Side-chain edits to a nanobody against a Nocardiopsaceae immunity protein

A binder at this site has to cover a mostly helical surface on which tyrosine, leucine and cysteine lie among acidic, basic and amide side chains. Burying the nonpolar parts is generally favorable, but polar groups that lose their water need new partners. The target is a contact-dependent growth inhibition system immunity protein from Nocardiopsaceae, possibly a single domain of it, and the binder is a 120-residue nanobody. All structures and binding effects described here are computed, and none has been measured.

Target sequence: METPEEKYKNLSYLFNCYLHQDWTIEGENLSEVFDSSQALQNLSGGIQREAETLLAEEYDNQFLDDIFFGQWGAGYEPEADGLDDWQHVLKEIVRYCDRYTEVE

Starting nanobody sequence: QVQLQESGGGLVQAGGSLRLSCAASGSISGILAMGWYRQAPGKQRELLASIMRNGSTVYADSVKDRFTISRDNAKNTVYLQINSLKPEDTAVYYCNSLVALSRYSREDYWGQGTQVTVSS

Numbering runs sequentially along each chain and follows no antibody scheme. At the start, the binder's framework Leu47 lies against target Ala39, Asn42 and Leu43, and its Asp61 forms a salt bridge with target Arg49. From CDR2, Val58 contacts target Lys9, Asn10, Tyr13 and Leu43, Met52 meets Tyr13, and Asn54 hydrogen-bonds to Glu5. From CDR3, Leu98 meets target Cys17, Tyr104 meets Asp22, and Arg106 pairs with Glu26. This design serves as the current lead until a trial improves on it, and each trial is made on and compared with the current lead.

Trial 1, L32I in CDR1, leaves predicted binding unchanged. Leu32 has no persistent contact with the target, and isoleucine only grazes target Asn16. Binder Ser50 and Arg106 pick up contacts with target Tyr13 and His20, but with no evident benefit, and the edit is not kept.

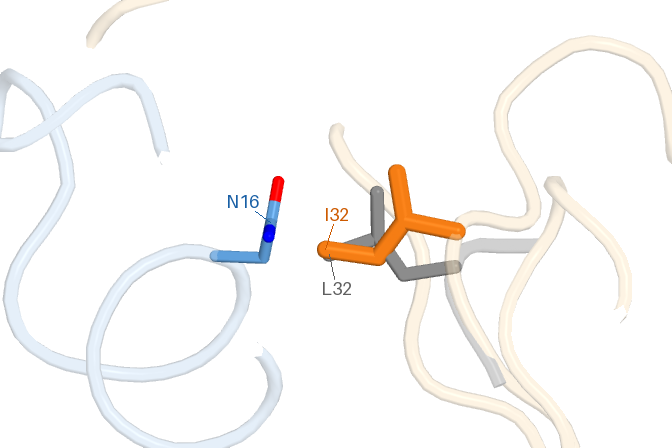
L32I near target Asn16, with the old side chain in gray, the new one in orange and target residues in blue. Each close-up shows one of several predicted models, with close polar atoms joined by dashes; the description keeps to bonds found in a majority of the models.

In trial 2, Y59R in CDR2, computed binding holds level. Tyrosine and arginine both just brush target Leu43, which suggests that the position is too peripheral for the added charge to matter. Binder Arg106 gains packing against target Glu26, but the current lead stands.

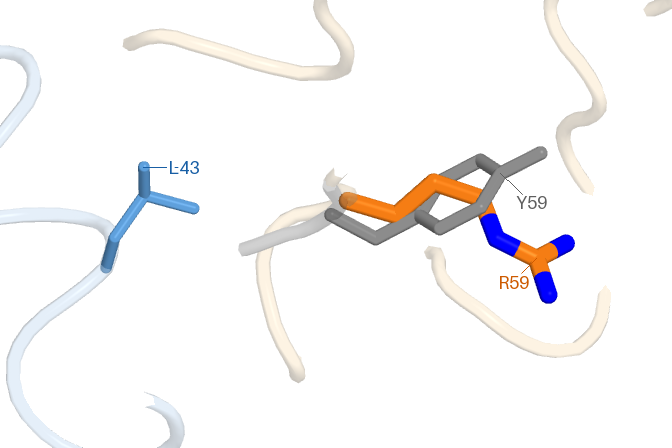
Y59R beside target Leu43.

Trial 3 makes R103N in CDR3 and yields a predicted gain. Arg103 has only glancing contact with Gln21 and Asp22 in a target loop, and asparagine keeps a slight touch on Asp22. The contacts do not explain the gain, although a short, neutral side chain may cost less to hold here than a long, flexible one that makes no salt bridge. Asn103 is carried forward.

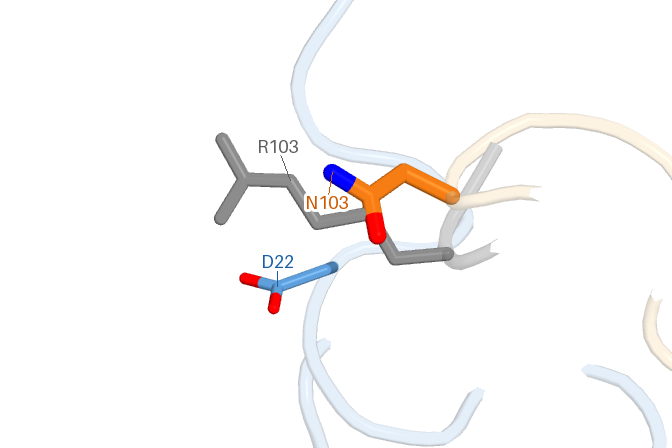
R103N near target Asp22, with the old binder laid onto the new pose.

With T57Q in CDR2, trial 4, the modelled interface is neither better nor worse. The longer amide skims target Lys9 just as threonine does and finds no hydrogen-bond partner on the target. Thr57 stays.

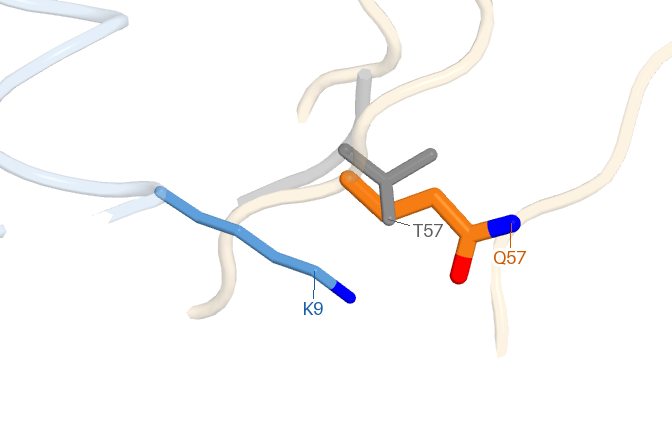
T57Q beside target Lys9.

Trial 5 combines M52F+S56L in CDR2, and computed binding goes down. Met52 lies against target Tyr13 and Cys17, whereas phenylalanine gives up Tyr13 and meets Asn16 and Cys17. Leu56 settles against target Glu5 and Glu6, where serine only grazes Glu5 and Lys9. Elsewhere, binder Thr57 gains a backbone hydrogen bond to target Lys9, and binder Leu98 loses target Tyr18. A rigid ring may fit beside Tyr13 less well than flexible methionine, but the trial cannot separate the two edits. Both are dropped.

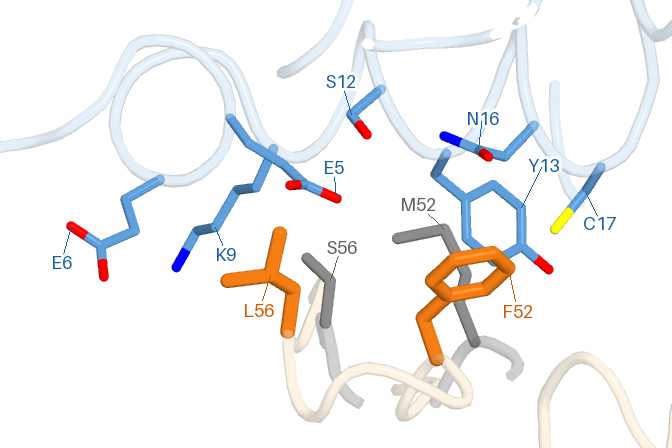
M52F+S56L among target Glu5, Glu6, Lys9, Tyr13, Asn16 and Cys17.

Trial 6, V58W+S105N, brings a large predicted loss. The complex can no longer be modelled with confidence, so there are no new contacts to interpret. In the current lead, Val58 of CDR2 nestles among target Lys9, Asn10, Tyr13 and Leu43, while Ser105 of CDR3 has no lasting contact. Crowding by the bulky indole is the likelier cause, though it is not isolated, and neither edit is kept.

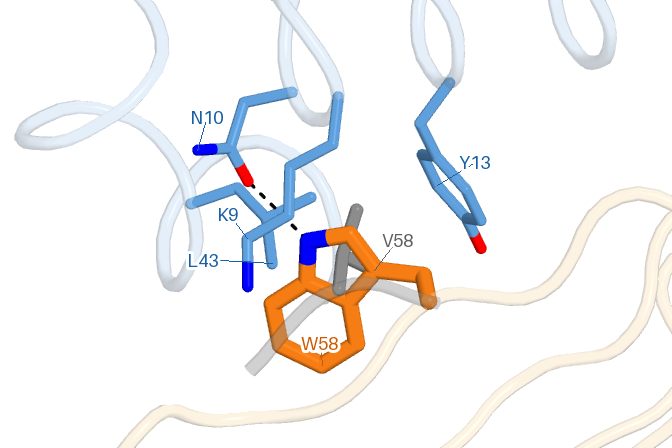
V58W with target Lys9, Asn10, Tyr13 and Leu43.

Trial 7 introduces R106N in CDR3, and predicted binding is unchanged. In the current lead's model, Arg106 rests against target Tyr18. Asparagine instead hydrogen-bonds to target His20 and to the backbone of Cys17. The new bonds apparently only offset the lost packing and the cost of desolvating the amide, so Arg106 remains.

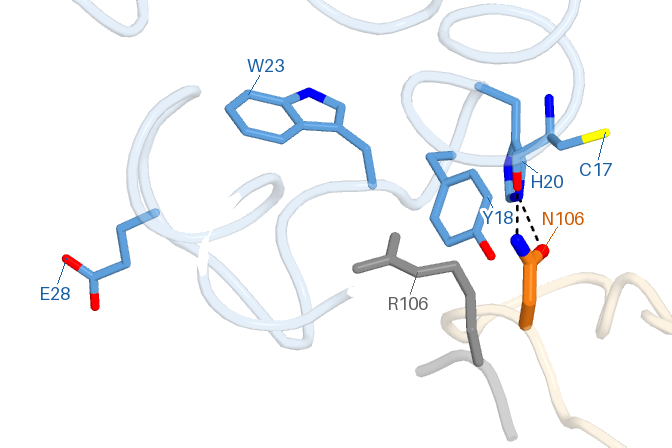
R106N near target Cys17, Tyr18 and His20.

S102K in CDR3, trial 8, produces neither a predicted gain nor a loss. Serine and lysine both stay clear of the target, so the added charge presumably remains in solvent. The edit is set aside.

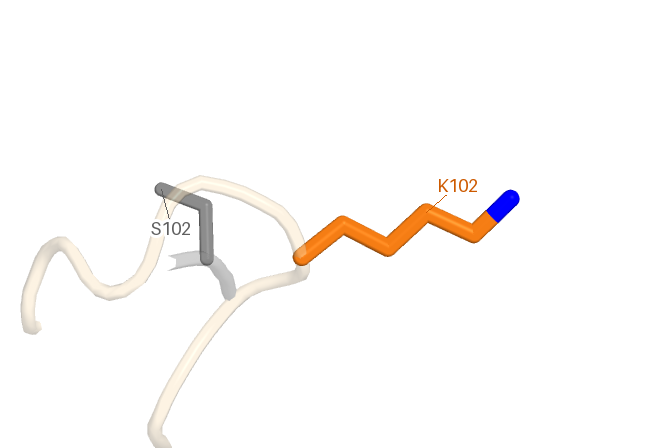
S102K, with the old binder laid onto the new pose and no target residue close enough to be drawn.

In trial 9, S56I in CDR2, the modelled interface improves. Serine only skims target Glu5 and Lys9, while isoleucine fits against Glu5, Glu6 and Lys9. These helix residues are charged at their tips, but their methylene groups offer a nonpolar surface that a branched hydrocarbon can plausibly cover. Leucine reaches part of the same patch in trial 5, so that loss may stem from M52F or from leucine's different shape. Ile56 joins the current lead.

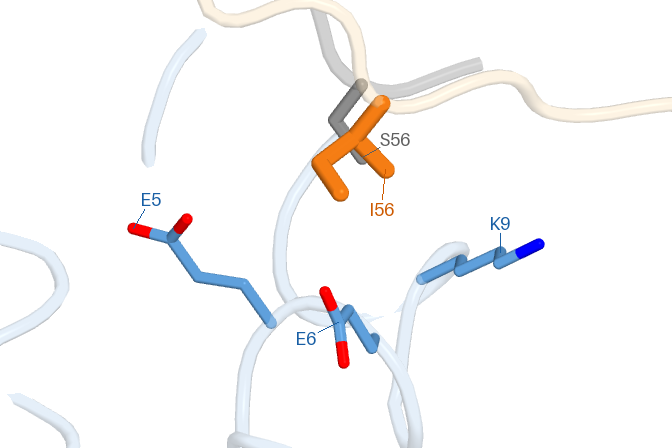
S56I against target Glu5, Glu6 and Lys9.

Trial 10 makes V58I in CDR2, and predicted binding is reduced. Isoleucine meets the same target residues as valine, namely Lys9, Asn10, Tyr13 and Leu43, so the contacts alone do not show why. A reasonable inference is that valine already fills the space and even one more carbon strains the fit, which also agrees with the result for tryptophan. Val58 is retained.

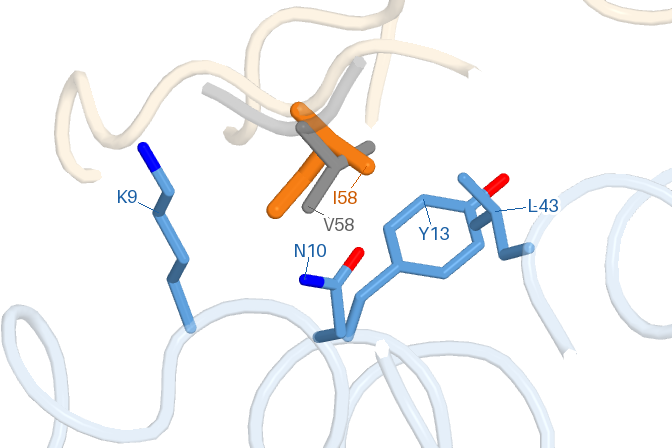
V58I among target Lys9, Asn10, Tyr13 and Leu43.

Trial 11 applies L32I to the current lead, and computed binding stays about the same. A faint contact with target Cys17 gives way to a faint one with Asn16, and binder Ser50 again meets target Tyr13. Either isomer seems to sit at the margin of the interface, and the edit is not adopted.

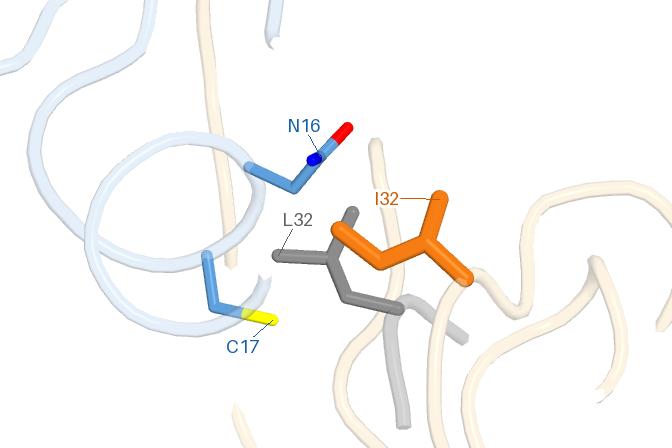
L32I near target Asn16 and Cys17.

With N54S in CDR2, trial 12, computed binding goes up. Asparagine and serine both hydrogen-bond to target Glu5, so no new partner accounts for the difference. The compact hydroxyl may reach the carboxylate with better geometry or less loop strain than the amide. Ser54 is carried forward.

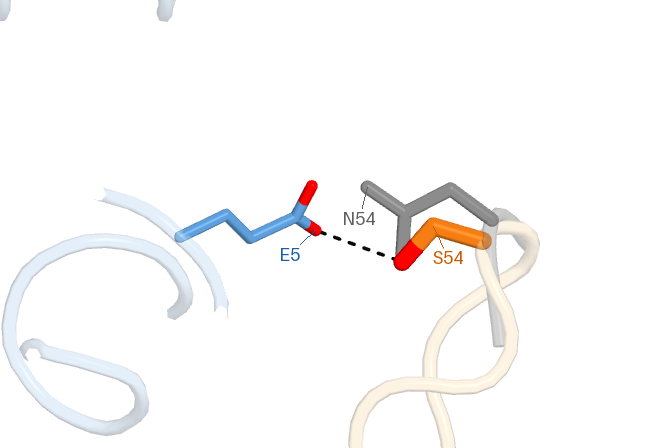
N54S beside target Glu5.

Trial 13 pairs L32I+R106Y, and predicted binding is improved. Ile32 lightly touches target Asn16 and Cys17, where leucine has no stable contact. Arg106 lies against target Tyr18 and Glu26 and forms a salt bridge with the latter. Tyrosine trades these for packing against His20 and Asp22 in the target loop, with a backbone hydrogen bond to Asp22. Binder Tyr37 also gains contact with target Ala39, while binder Asp108 comes near the like-charged target Glu26. Since L32I alone is neutral on earlier leads, the tyrosine is the likelier source of the gain, although the two edits may cooperate. Both enter the current lead.

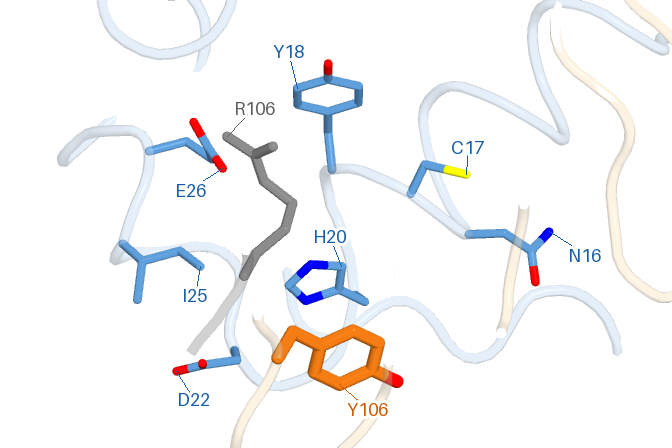
R106Y near target Tyr18, His20, Asp22 and Glu26.

In trial 14, T57I+Y106H, the modelled interface deteriorates sharply. Ile57 only brushes target Lys9, as threonine does. His106 stays against target His20 and hydrogen-bonds to Glu26, but loses tyrosine's packing and backbone hydrogen bond with Asp22. Binder Met52 and Tyr104 also lose contact with target Ser12 and Gln21, respectively, and moving binder Asp108 away from Glu26 does not compensate. A weaker hold on the target loop is a plausible cause, but an effect of Ile57 on CDR2 cannot be excluded. Both edits are discarded.

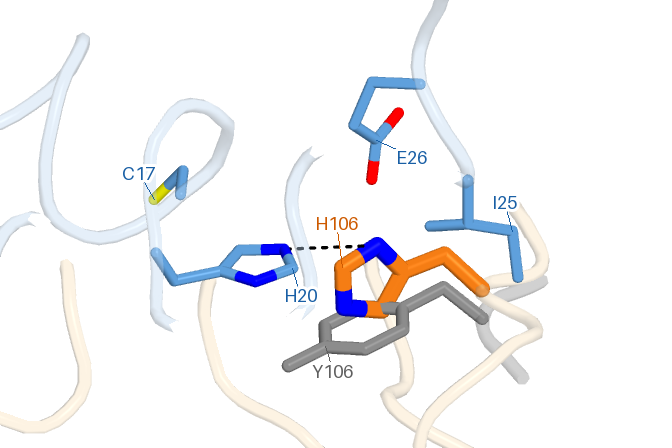
Y106H near target Cys17, His20, Ile25 and Glu26, with the old binder laid onto the new pose.

Trial 15, Y104R in CDR3, leaves computed binding essentially level. Tyrosine rests against target Gln21, whereas arginine only grazes Gln21 and Asp22 and forms no salt bridge. The ring's contact may be worth little, or a loose attraction to Asp22 may replace it. Tyr104 stays.

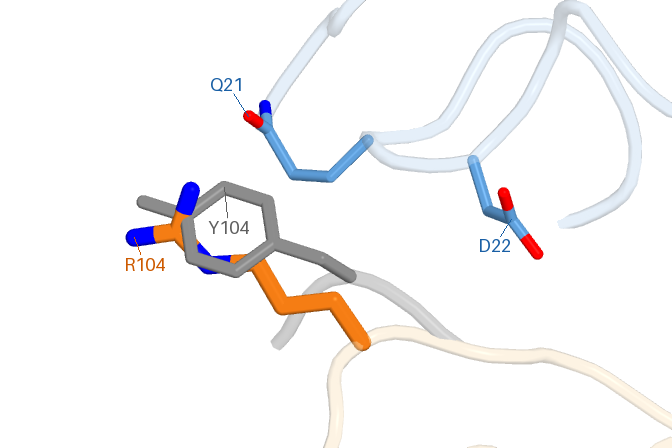
Y104R near target Gln21 and Asp22.

Trial 16 makes Y106S in CDR3 and gives a predicted loss. Serine makes only slight contact with target Cys17 and His20, in place of tyrosine's packing against His20 and Asp22 and its backbone hydrogen bond. Binder Tyr37 loses target Ala39, and Asp108 again leaves Glu26. This single edit supports a contribution from Tyr106 itself, probably because its ring spans a stretch of loop that serine cannot. The current lead stands.

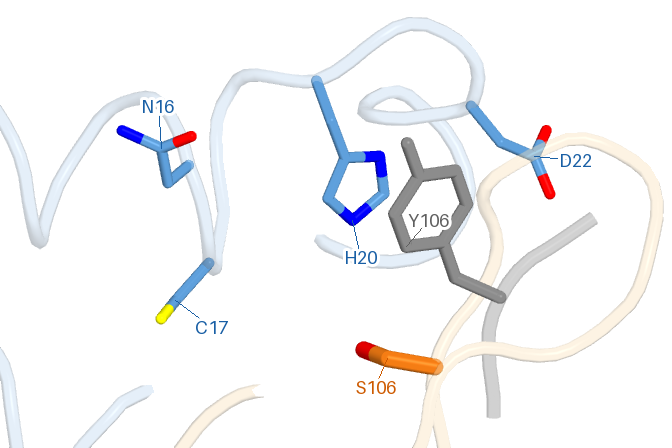
Y106S near target Asn16, Cys17, His20 and Asp22.

The best design overall is the one from trial 13, carrying L32I+N54S+S56I+R103N+R106Y. It shows a large predicted gain over the start, and its interface is modelled with confidence.

Final nanobody sequence: QVQLQESGGGLVQAGGSLRLSCAASGSISGIIAMGWYRQAPGKQRELLASIMRSGITVYADSVKDRFTISRDNAKNTVYLQINSLKPEDTAVYYCNSLVALSNYSYEDYWGQGTQVTVSS

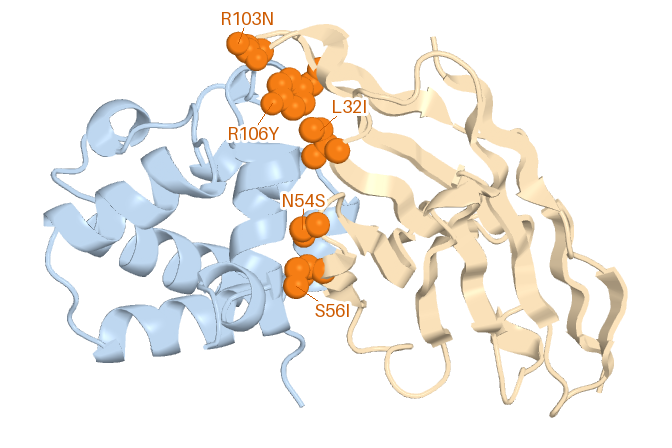
The whole final complex, with the target in pale blue, the binder in pale orange and the side chains that differ from the start as orange spheres.

Against this target, the predictions favor a closely fitted CDR2 along the helix bearing Glu5 to Tyr13. That means valine at binder position 58, a branched nonpolar isoleucine at 56 over target Glu5, Glu6 and Lys9, and a small hydrogen-bonding serine at 54 for Glu5. Methionine at 52, beside target Tyr13, is the safer choice on the limited evidence. In CDR3 they favor tyrosine at 106, against target His20 and Asp22, and asparagine over arginine at 103. Binder Leu47 against target Ala39, Asn42 and Leu43, Leu98 against Cys17, and Asp61 paired with Arg49 complete the main contacts, though no trial tests them.

The predictions disfavor a side chain larger than valine at binder position 58 and the replacement of Tyr106 with serine, and more tentatively phenylalanine at 52 or histidine at 106. Adding positive charge at 59, 102 or 104 brings no predicted benefit, despite the target's many acidic residues. Like charges remain close between binder Lys64 and target Arg49 and between binder Asp108 and target Glu26, and whether removing them would help is untested.